The target is the ribonuclease E inhibitor RraB from a Chloroflexota bacterium.

Target sequence: MGWLFRKKPAASGTAAMDSMVLGQLHKAGSDLAQPHEVDNFLYFPDETTARLAADRLRTSSNTVDVAPGAKGRDWCLKAVVVVIPTPQNIAEMRARMEAVAHALKGDYDGWGAPIVPKP

Starting nanobody, numbered sequentially like the target: QVQLQESGGGLVQAGGSLRLSCAASGSTFSVDIMGWYRQAPGKQRELVAHSGRAGITNYADSVKGRFTISRDNAKNTVYLQMNSLKPEDTAVYYCNAAFGLRPPEYDDYWGQGTQVTVSS

Predicted structure:
Amino acid sequence: MGWLFRKKPAASGTAAMDSMVLGQLHKAGSDLAQPHEVDNFLYFPDETTARLAADRLRTSSNTVDVAPGAKGRDWCLKAVVVVIPTPQNIAEMRARMEAVAHALKGDYDGWGAPIVPKP
Amino acid sequence: QVQLQESGGGLVQAGGSLRLSCAASGSTFSVDIMGWYRQAPGKQRELVAHSGRAGITNYADSVKGRFTISRDNAKNTVYLQMNSLKPEDTAVYYCNAAFGLRPPEYDDYWGQGTQVTVSS
Repeated sequence: MGWLFRKKPAASGTAAMDSMVLGQLHKAGSDLAQPHEVDNFLYFPDETTARLAADRLRTSSNTVDVAPGAKGRDWCLKAVVVVIPTPQNIAEMRARMEAVAHALKGDYDGWGAPIVPKP
Repeated sequence: QVQLQESGGGLVQAGGSLRLSCAASGSTFSVDIMGWYRQAPGKQRELVAHSGRAGITNYADSVKGRFTISRDNAKNTVYLQMNSLKPEDTAVYYCNAAFGLRPPEYDDYWGQGTQVTVSS
């Protein structure tokens, strides 16, 4: 009963999460008009599945790394994509990552990027 | 635990060159950003240069055109070629390696530093 009446914003979700990360980049001094090396994190139940996902993502990613997850029960894939981090570019990138995660029964955990100061 | 091994510091005459190296070991992933900071006596530590995995670089204004950062991702190693050295480049140079862990978290690690002394 109590959780049904929470005051969480109706706009929370993928767009709100992207906006939060973009805001954190800007607050930290990043120039969002410049290309960023955007890290994407996917998790898969085993190494074979993670490496299949990596193969599918290499054609649209600058680098793709696969390693055991921190908990030791899953496998982490980190895909780096160079984009100017507009909301639209981030949404298109996220959609590609989520599609691969869905197709291979993995999870997309989100994205982040290193700071790119003004030139 | 990630460890950073710096090398290449020393004493050089003004106008000379040095090449710094820093290798990161103990990392599960390739390092996201590697670079160099420096601290002269009585001054704040300042960014010199850093490089991302995909080759996006950034330089302090005071070193642009004289210093070149490069990296070998297979070895998790970053290099700083320092040309046309000036006495004001004298400082302890620190390697820094940063990782994105889970958005928006990151971790970073620092080397112990290597002295660069530029005599006039």

Every structure and every change in binding described here is a prediction, not a measurement.

## Position 102

Is swapping the binder's arginine 102 to glycine an upgrade? No, it is a predicted downgrade from the starting design, our reference. The swap strips a long, positive side chain from CDR3, the third binding loop. Neither version settles into a reliable pose on the target, so no contacts explain the drop.

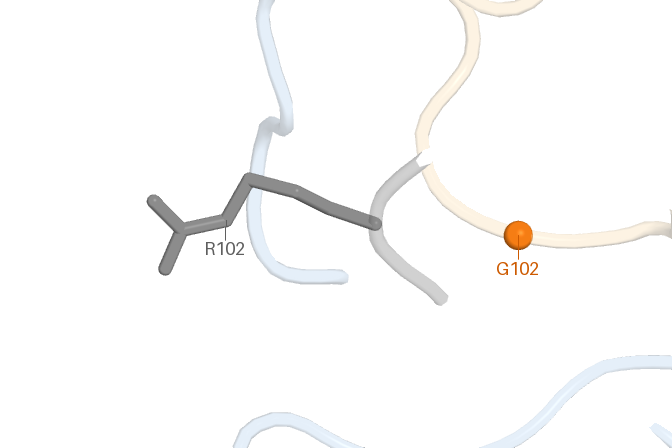
Arginine 102 to glycine, with the old binder overlaid on the new pose, the old side chain gray, the new residue orange and no target residue (blue in these close-ups) near enough to draw. Only one of the repeated predictions is pictured each time, with dashes for its possible hydrogen bonds; the description keeps to bonds found in a majority of the models.

## Position 98

Does alanine 98 to valine enhance affinity, reduce it or leave it alone? It reduces predicted affinity. Valine adds branched bulk near the base of CDR3, but the model cannot place the binder with confidence before or after, and the cause stays unclear.

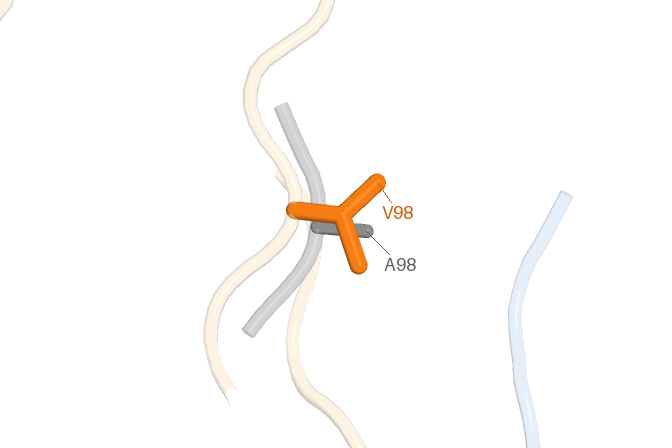
Alanine 98 to valine, with no target residue close enough to show.

## Position 32

Would the aspartate 32 to methionine variant be preferred over the reference? No, the reference is expected to bind better. A negative charge in CDR1 gives way to a flexible, oily side chain, and the binding mode remains unresolved.

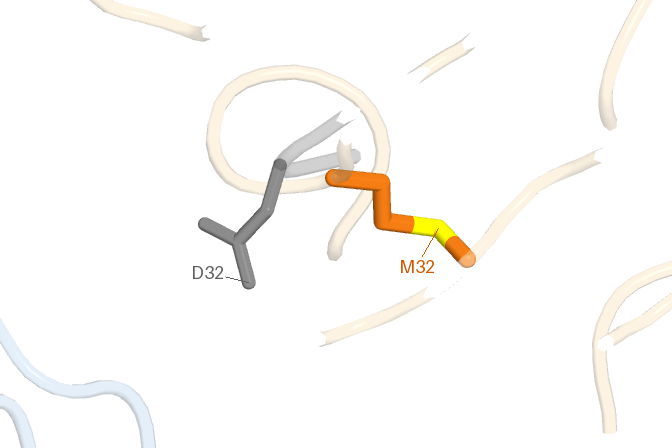
Aspartate 32 to methionine, with the old binder overlaid on the new pose and no target residue in range.

## Positions 29 and 53

How does phenylalanine 29 to isoleucine, paired with arginine 53 to asparagine, look for binding? Poor: predicted binding deteriorates. CDR1 loses an aromatic ring and CDR2 a positive charge. With no dependable pose, neither swap can be singled out.

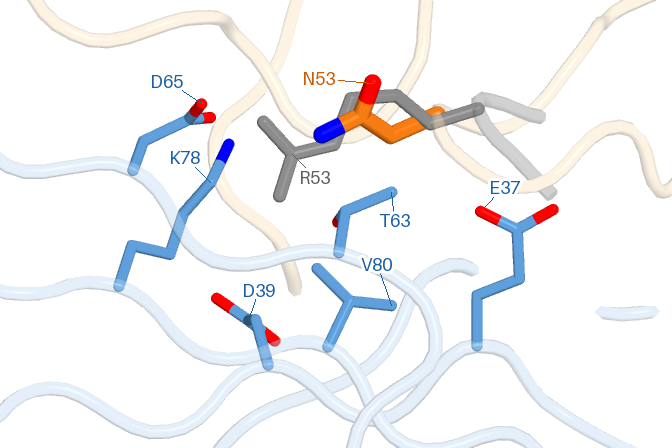
Arginine 53 to asparagine, shown with the target's Glu37, Asp39, Thr63, Asp65, Lys78 and Val80.

## Positions 30, 33 and 52

Is it an upgrade to change serine 30 to histidine, isoleucine 33 to phenylalanine and glycine 52 to histidine? No, the model calls it a downgrade. All three swaps add rings to CDR1 or CDR2, yet the extra bulk yields no convincing interface.

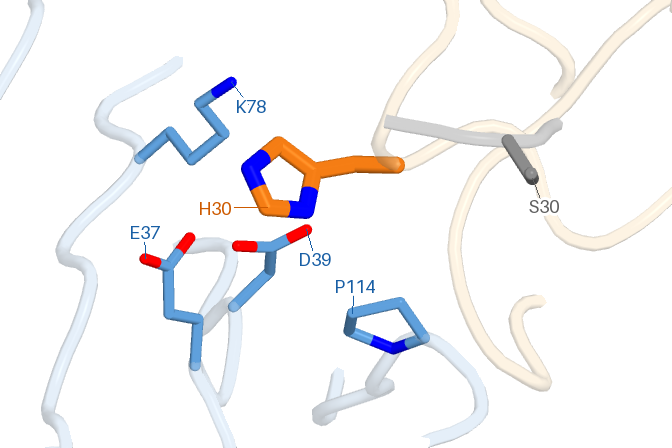
Serine 30 to histidine, with the old binder overlaid on the new pose, beside the target's Glu37, Asp39, Lys78 and Pro114.

## Positions 56, 100 and 101

Where does affinity go with isoleucine 56 to phenylalanine, glycine 100 to aspartate and leucine 101 to valine? Down, by prediction. CDR2 gains a ring, while CDR3 gains a negative charge and trims a hydrophobic side chain. The pose is still too uncertain to say why, and the starting design remains the reference.

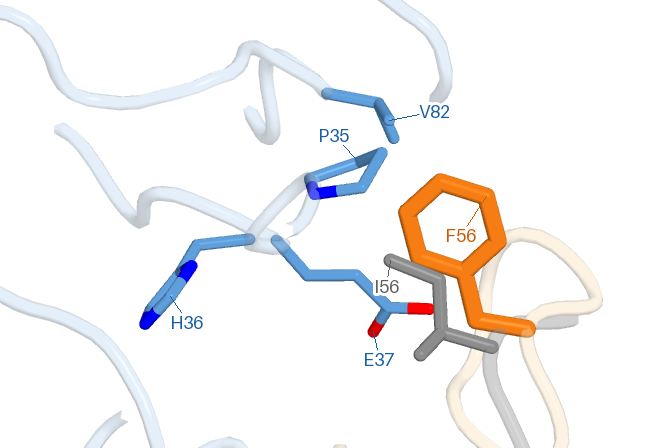
Isoleucine 56 to phenylalanine, shown with the target's Pro35, His36, Glu37 and Val82.

## Positions 53, 100 and 102

Would a variant with arginine 53 to isoleucine, glycine 100 to alanine and arginine 102 to glycine be preferred over the reference? Yes, it is predicted to bind far better, and it becomes the new reference.

A well-defined pose now appears. The binder's Ile53 lies against Thr63 and Val80 on the target's strands, and its backbone hydrogen bonds to the target's Glu37. In CDR3, Ala100 rests on the target's Phe41, while Gly102 only grazes the target's Lys8 and Phe41.

Isoleucine plausibly suits the methyl groups of threonine and valine better than a charged arginine does. Still, the three swaps share the credit, and Gly102 on its own was unfavorable in the starting design.

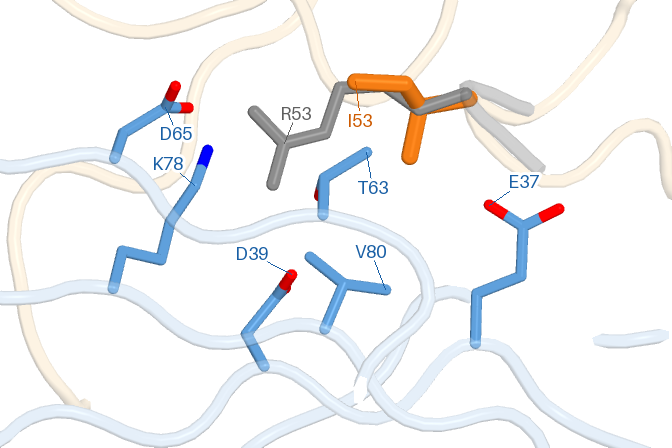
Arginine 53 to isoleucine, shown with the target's Glu37, Asp39, Thr63, Asp65, Lys78 and Val80.

## Position 98 in the current reference

How does alanine 98 to valine look for binding in this background? Promising: predicted binding improves, and the swap is kept.

Neither residue makes lasting contact with the target. Elsewhere, the binder's Tyr106 gains packing on the target's Asp39 and a hydrogen bond to the backbone of Gly112, while the binder's Ile56 leaves the target's His36. Valine may act indirectly, by adjusting how CDR3 sits. The same swap hurt the starting design, so its value depends on the surrounding sequence.

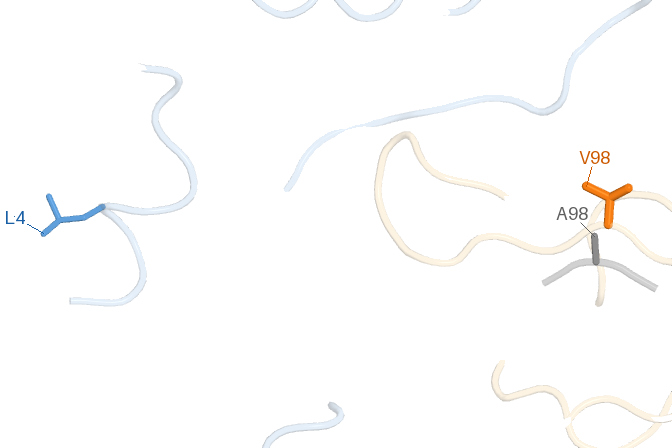
Alanine 98 to valine, shown with the target's Leu4.

## Positions 32 and 104

Is aspartate 32 to histidine, together with proline 104 to lysine, an upgrade? No, it is a large predicted downgrade.

The binder's Asp32 forms a salt bridge with the target's Lys78, despite sitting near the like-charged Asp39. His32 hydrogen bonds to that aspartate and still touches the target's Pro114, but gives up the bridge. In CDR3, Pro104 leans on Val21 in a target helix, whereas Lys104 finds no stable partner.

The binder's Ser30, Ala100 and Tyr106 also lose contacts, though Ile56 regains the target's His36. Losing the charge pair, the rigid proline or both could account for the result.

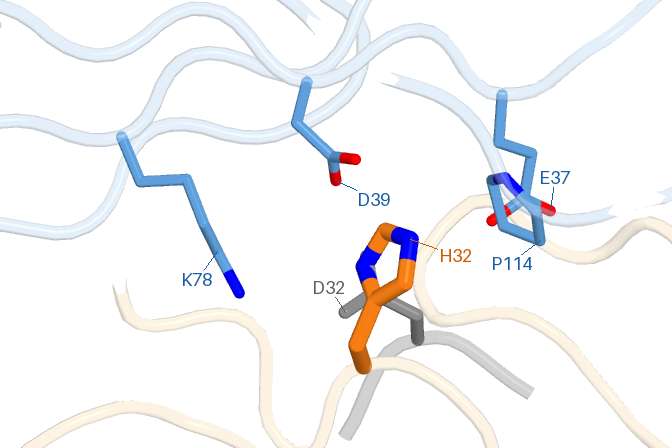
Aspartate 32 to histidine, shown with the target's Glu37, Asp39, Lys78 and Pro114.

## Positions 28 and 108

Do threonine 28 to isoleucine and aspartate 108 to glutamine raise affinity, lower it or neither? They raise predicted affinity, and both join the reference.

The contacts do not explain the gain. Binder position 28 only brushes the target's Ala67 either way, position 108 has no persistent partner, and Tyr106 even loses its packing on the target's Asp39. Shedding a negative charge might help against an acidic surface, but neither swap is tested alone.

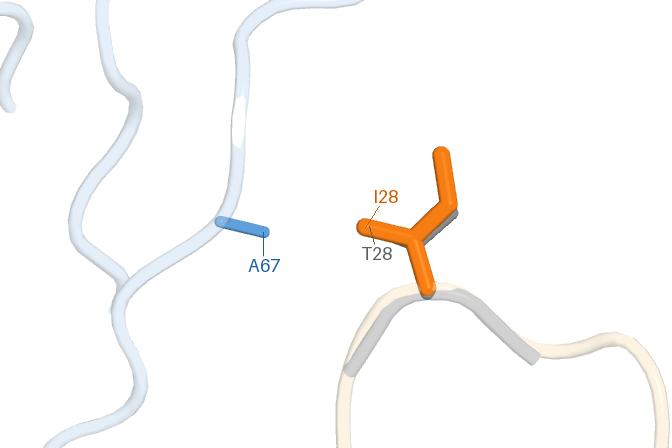
Threonine 28 to isoleucine, shown with the target's Ala67.

## Positions 29, 32 and 56

Would phenylalanine 29 to tyrosine, aspartate 32 to glutamate and isoleucine 56 to proline be preferred over the reference? No, the reference is predicted to bind far better.

The variant loses its defined pose altogether. In the reference, the binder's Phe29 lies across the target's Asp65, Val66, Ala67, Cys76 and Lys78, and Asp32 pairs with that lysine. The binder's Ile56 packs against the target's Pro35 and Glu37, and makes a backbone hydrogen bond to the latter.

Tyrosine adds a hydroxyl to accommodate, glutamate moves the charge outward, and proline has no backbone NH to donate. Any of these could upset the fit.

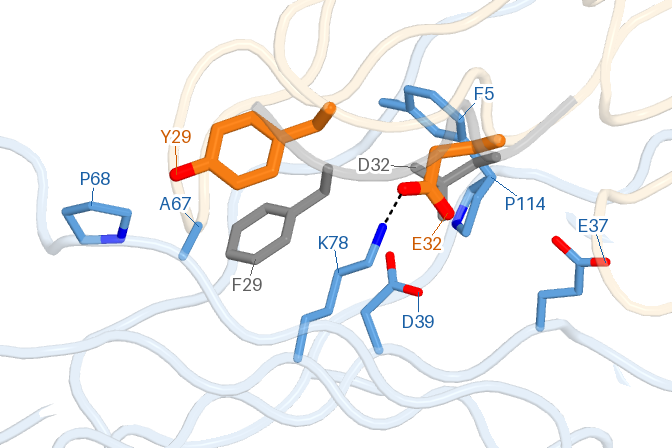
Phenylalanine 29 to tyrosine and aspartate 32 to glutamate, with target residues including Glu37, Asp39, Ala67, Lys78 and Pro114.

## Positions 100 and 106

How do alanine 100 to threonine and tyrosine 106 to serine look for binding? Very poor: predicted binding deteriorates sharply.

The binder's Tyr106 stretches along the target's Gly112, Ala113 and Pro114, hydrogen bonding to the backbone there and to Asp39. Serine, probably too short to reach, keeps none of this. Thr100 holds on to the target's Phe41 and adds packing on Trp3 and hydrogen bonds to Asp39 and Lys78.

The pose shifts, however. The binder's Pro103 leaves the target's Asp109 and Trp111, and Ser30 loses its backbone bond to the target's Lys78. The missing tyrosine is a natural suspect, but threonine may contribute.

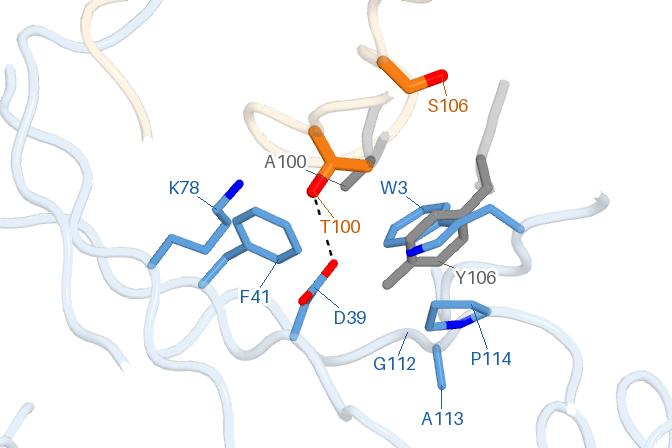
Alanine 100 to threonine and tyrosine 106 to serine, shown with the target's Trp3, Asp39, Phe41, Lys78, Gly112, Ala113 and Pro114.

## Position 29

Is phenylalanine 29 to leucine affinity-enhancing, affinity-reducing or neutral? About neutral in the prediction, so the reference keeps Phe29.

Leucine still covers the target's Asp65, Ala67 and Lys78, but no longer reaches Val66 or Cys76. Meanwhile, the binder's Ser30 gains a hydrogen bond to the target's Lys78, and Ile56 touches the target's His36, which may compensate. An aromatic ring appears dispensable here.

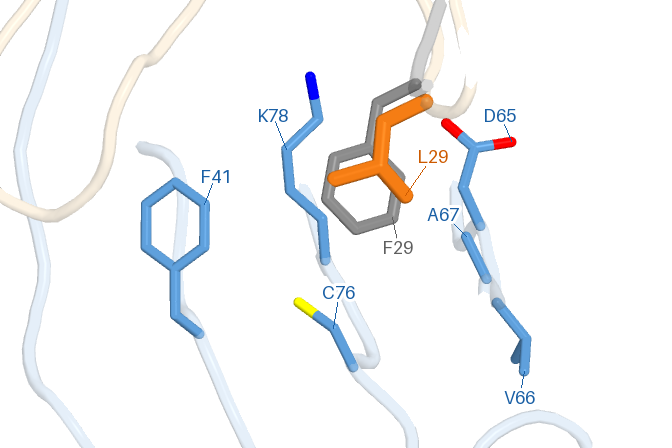
Phenylalanine 29 to leucine, shown with the target's Phe41, Asp65, Val66, Ala67, Cys76 and Lys78.

## Positions 53 and 100

Is isoleucine 53 to serine, combined with alanine 100 to methionine, an upgrade? No, it is a steep predicted downgrade.

The binder's Ser53 retains the backbone bond to the target's Glu37 but loses the packing on Thr63 and Val80. Met100 spreads beyond the target's Phe41 to Asp39 and Gly112. That wider reach may fail to repay the lost packing, or may itself crowd the interface.

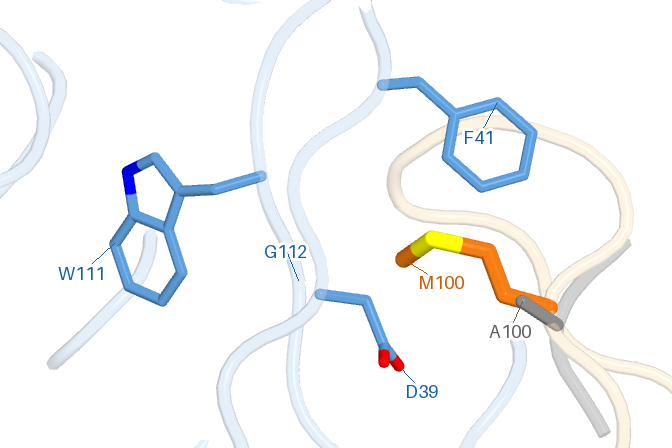
Alanine 100 to methionine, shown with the target's Asp39, Phe41, Trp111 and Gly112.

## Position 54

Would the alanine 54 to asparagine variant be preferred over the reference? No, the reference is expected to bind much better.

The binder's Ala54 nestles against the target's Glu37 and Asn62, with a backbone hydrogen bond to Glu37. Asparagine keeps all that, reaches the target's Val82 and hydrogen bonds to Thr63. But its neighbor Ile53 comes away from the target's Val80. The larger, polar side chain probably disturbs the hydrophobic packing next door, a reminder that added contacts need not help.

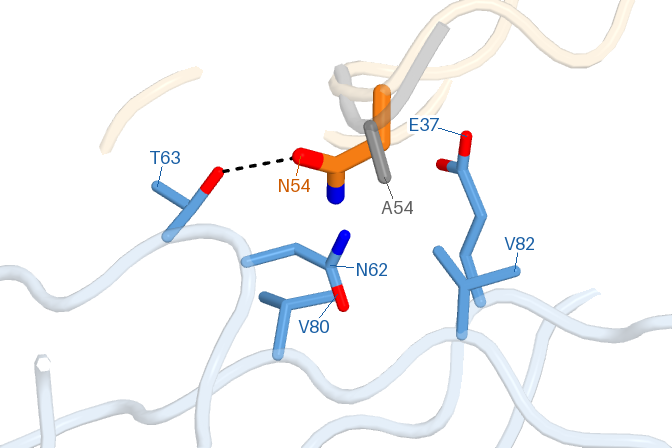
Alanine 54 to asparagine, shown with the target's Glu37, Asn62, Thr63, Val80 and Val82.

## Positions 100 and 107

How does alanine 100 to methionine look alongside aspartate 107 to glutamate? Very poor, with predicted binding falling steeply.

Binder position 107 has no lasting target contact in either form. Met100 adds the target's Trp3 and Asp39 to Phe41, plus a backbone bond to Lys78. The pose moves: the binder's Ser30 loses its own backbone bond to that lysine, and Pro103 and Pro104 part from the target's Asp109 and Val21, respectively.

Every variant that enlarges Ala100 fares badly, which suggests limited room, although each also carries another swap.

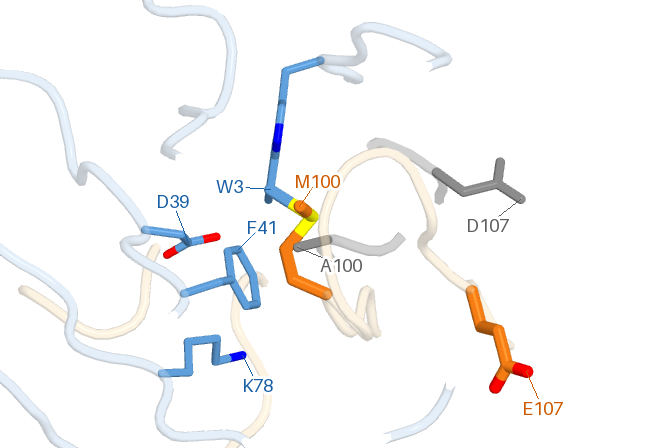
Alanine 100 to methionine and aspartate 107 to glutamate, shown with the target's Trp3, Asp39, Phe41 and Lys78.

## Positions 29 and 53 in the current reference

Which way does affinity move with phenylalanine 29 to leucine and isoleucine 53 to asparagine? Sharply down, by prediction.

The binder's Asn53 keeps the backbone bond to the target's Glu37, but trades packing on Thr63 and Val80 for a hydrogen bond to Thr63. The pose shifts, leaving the binder's Leu29 on just the target's Asp65 and Ala67, with Ile28 also settling on Ala67. Since Leu29 alone is roughly neutral, the likelier cause is putting a polar group where isoleucine supplied hydrophobic packing.

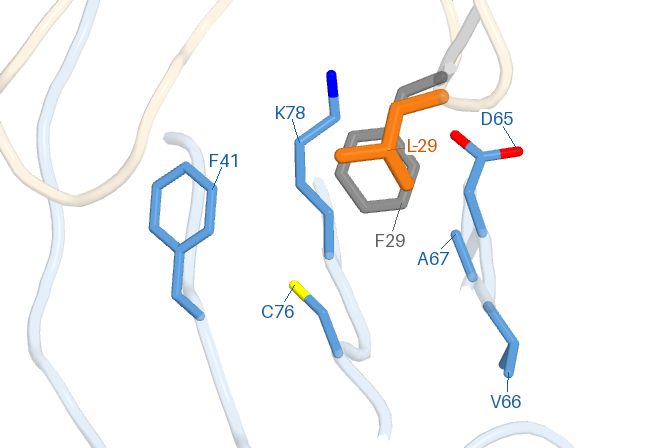
Phenylalanine 29 to leucine, shown with the target's Phe41, Asp65, Val66, Ala67, Cys76 and Lys78.

## What this target wants

The best design carries Ile28, Ile53, Val98, Ala100, Gly102 and Gln108. It has a confidently modelled interface and is predicted to bind far better than the starting nanobody.

Final sequence: QVQLQESGGGLVQAGGSLRLSCAASGSIFSVDIMGWYRQAPGKQRELVAHSGIAGITNYADSVKGRFTISRDNAKNTVYLQMNSLKPEDTAVYYCNAVFALGPPEYDQYWGQGTQVTVSS

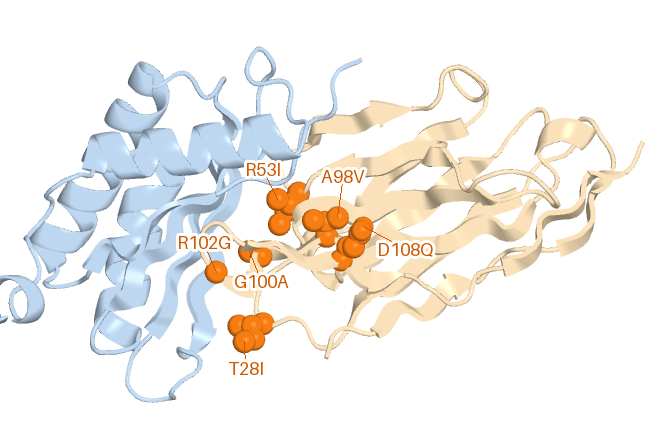
The final complex, with the target pale blue, the binder pale orange and side chains that differ from the start as orange spheres.

The predictions favor a binder that covers the target's strands with all three loops. In CDR1, that means phenylalanine or leucine at 29 over the target's Ala67, with the Ser30 backbone and the Asp32 charge engaging the target's Lys78.

In CDR2, the backbone of binder residues 53 to 56 hydrogen bonds to the target's Glu37. The favored side chains are a hydrophobic Ile53 against the target's Thr63 and Val80, a small Ala54 beside it, and Ile56 on the target's Pro35.

In CDR3, the models favor a compact Ala100 on the target's Phe41, Pro103 against the stretch from Asp109 to Trp111, and Pro104 on Val21. The binder's Tyr106 supplies both a ring and hydrogen bonding, linking the target's Asp39 to its Gly112 to Pro114 segment. Val98 seems to help from behind the interface.

The predictions argue most clearly against asparagine at binder position 54 and polar replacements for Ile53. More tentatively, because those swaps come in combinations, they disfavor extra bulk at 100, proline at 56, and giving up Asp32, Pro104 or Tyr106.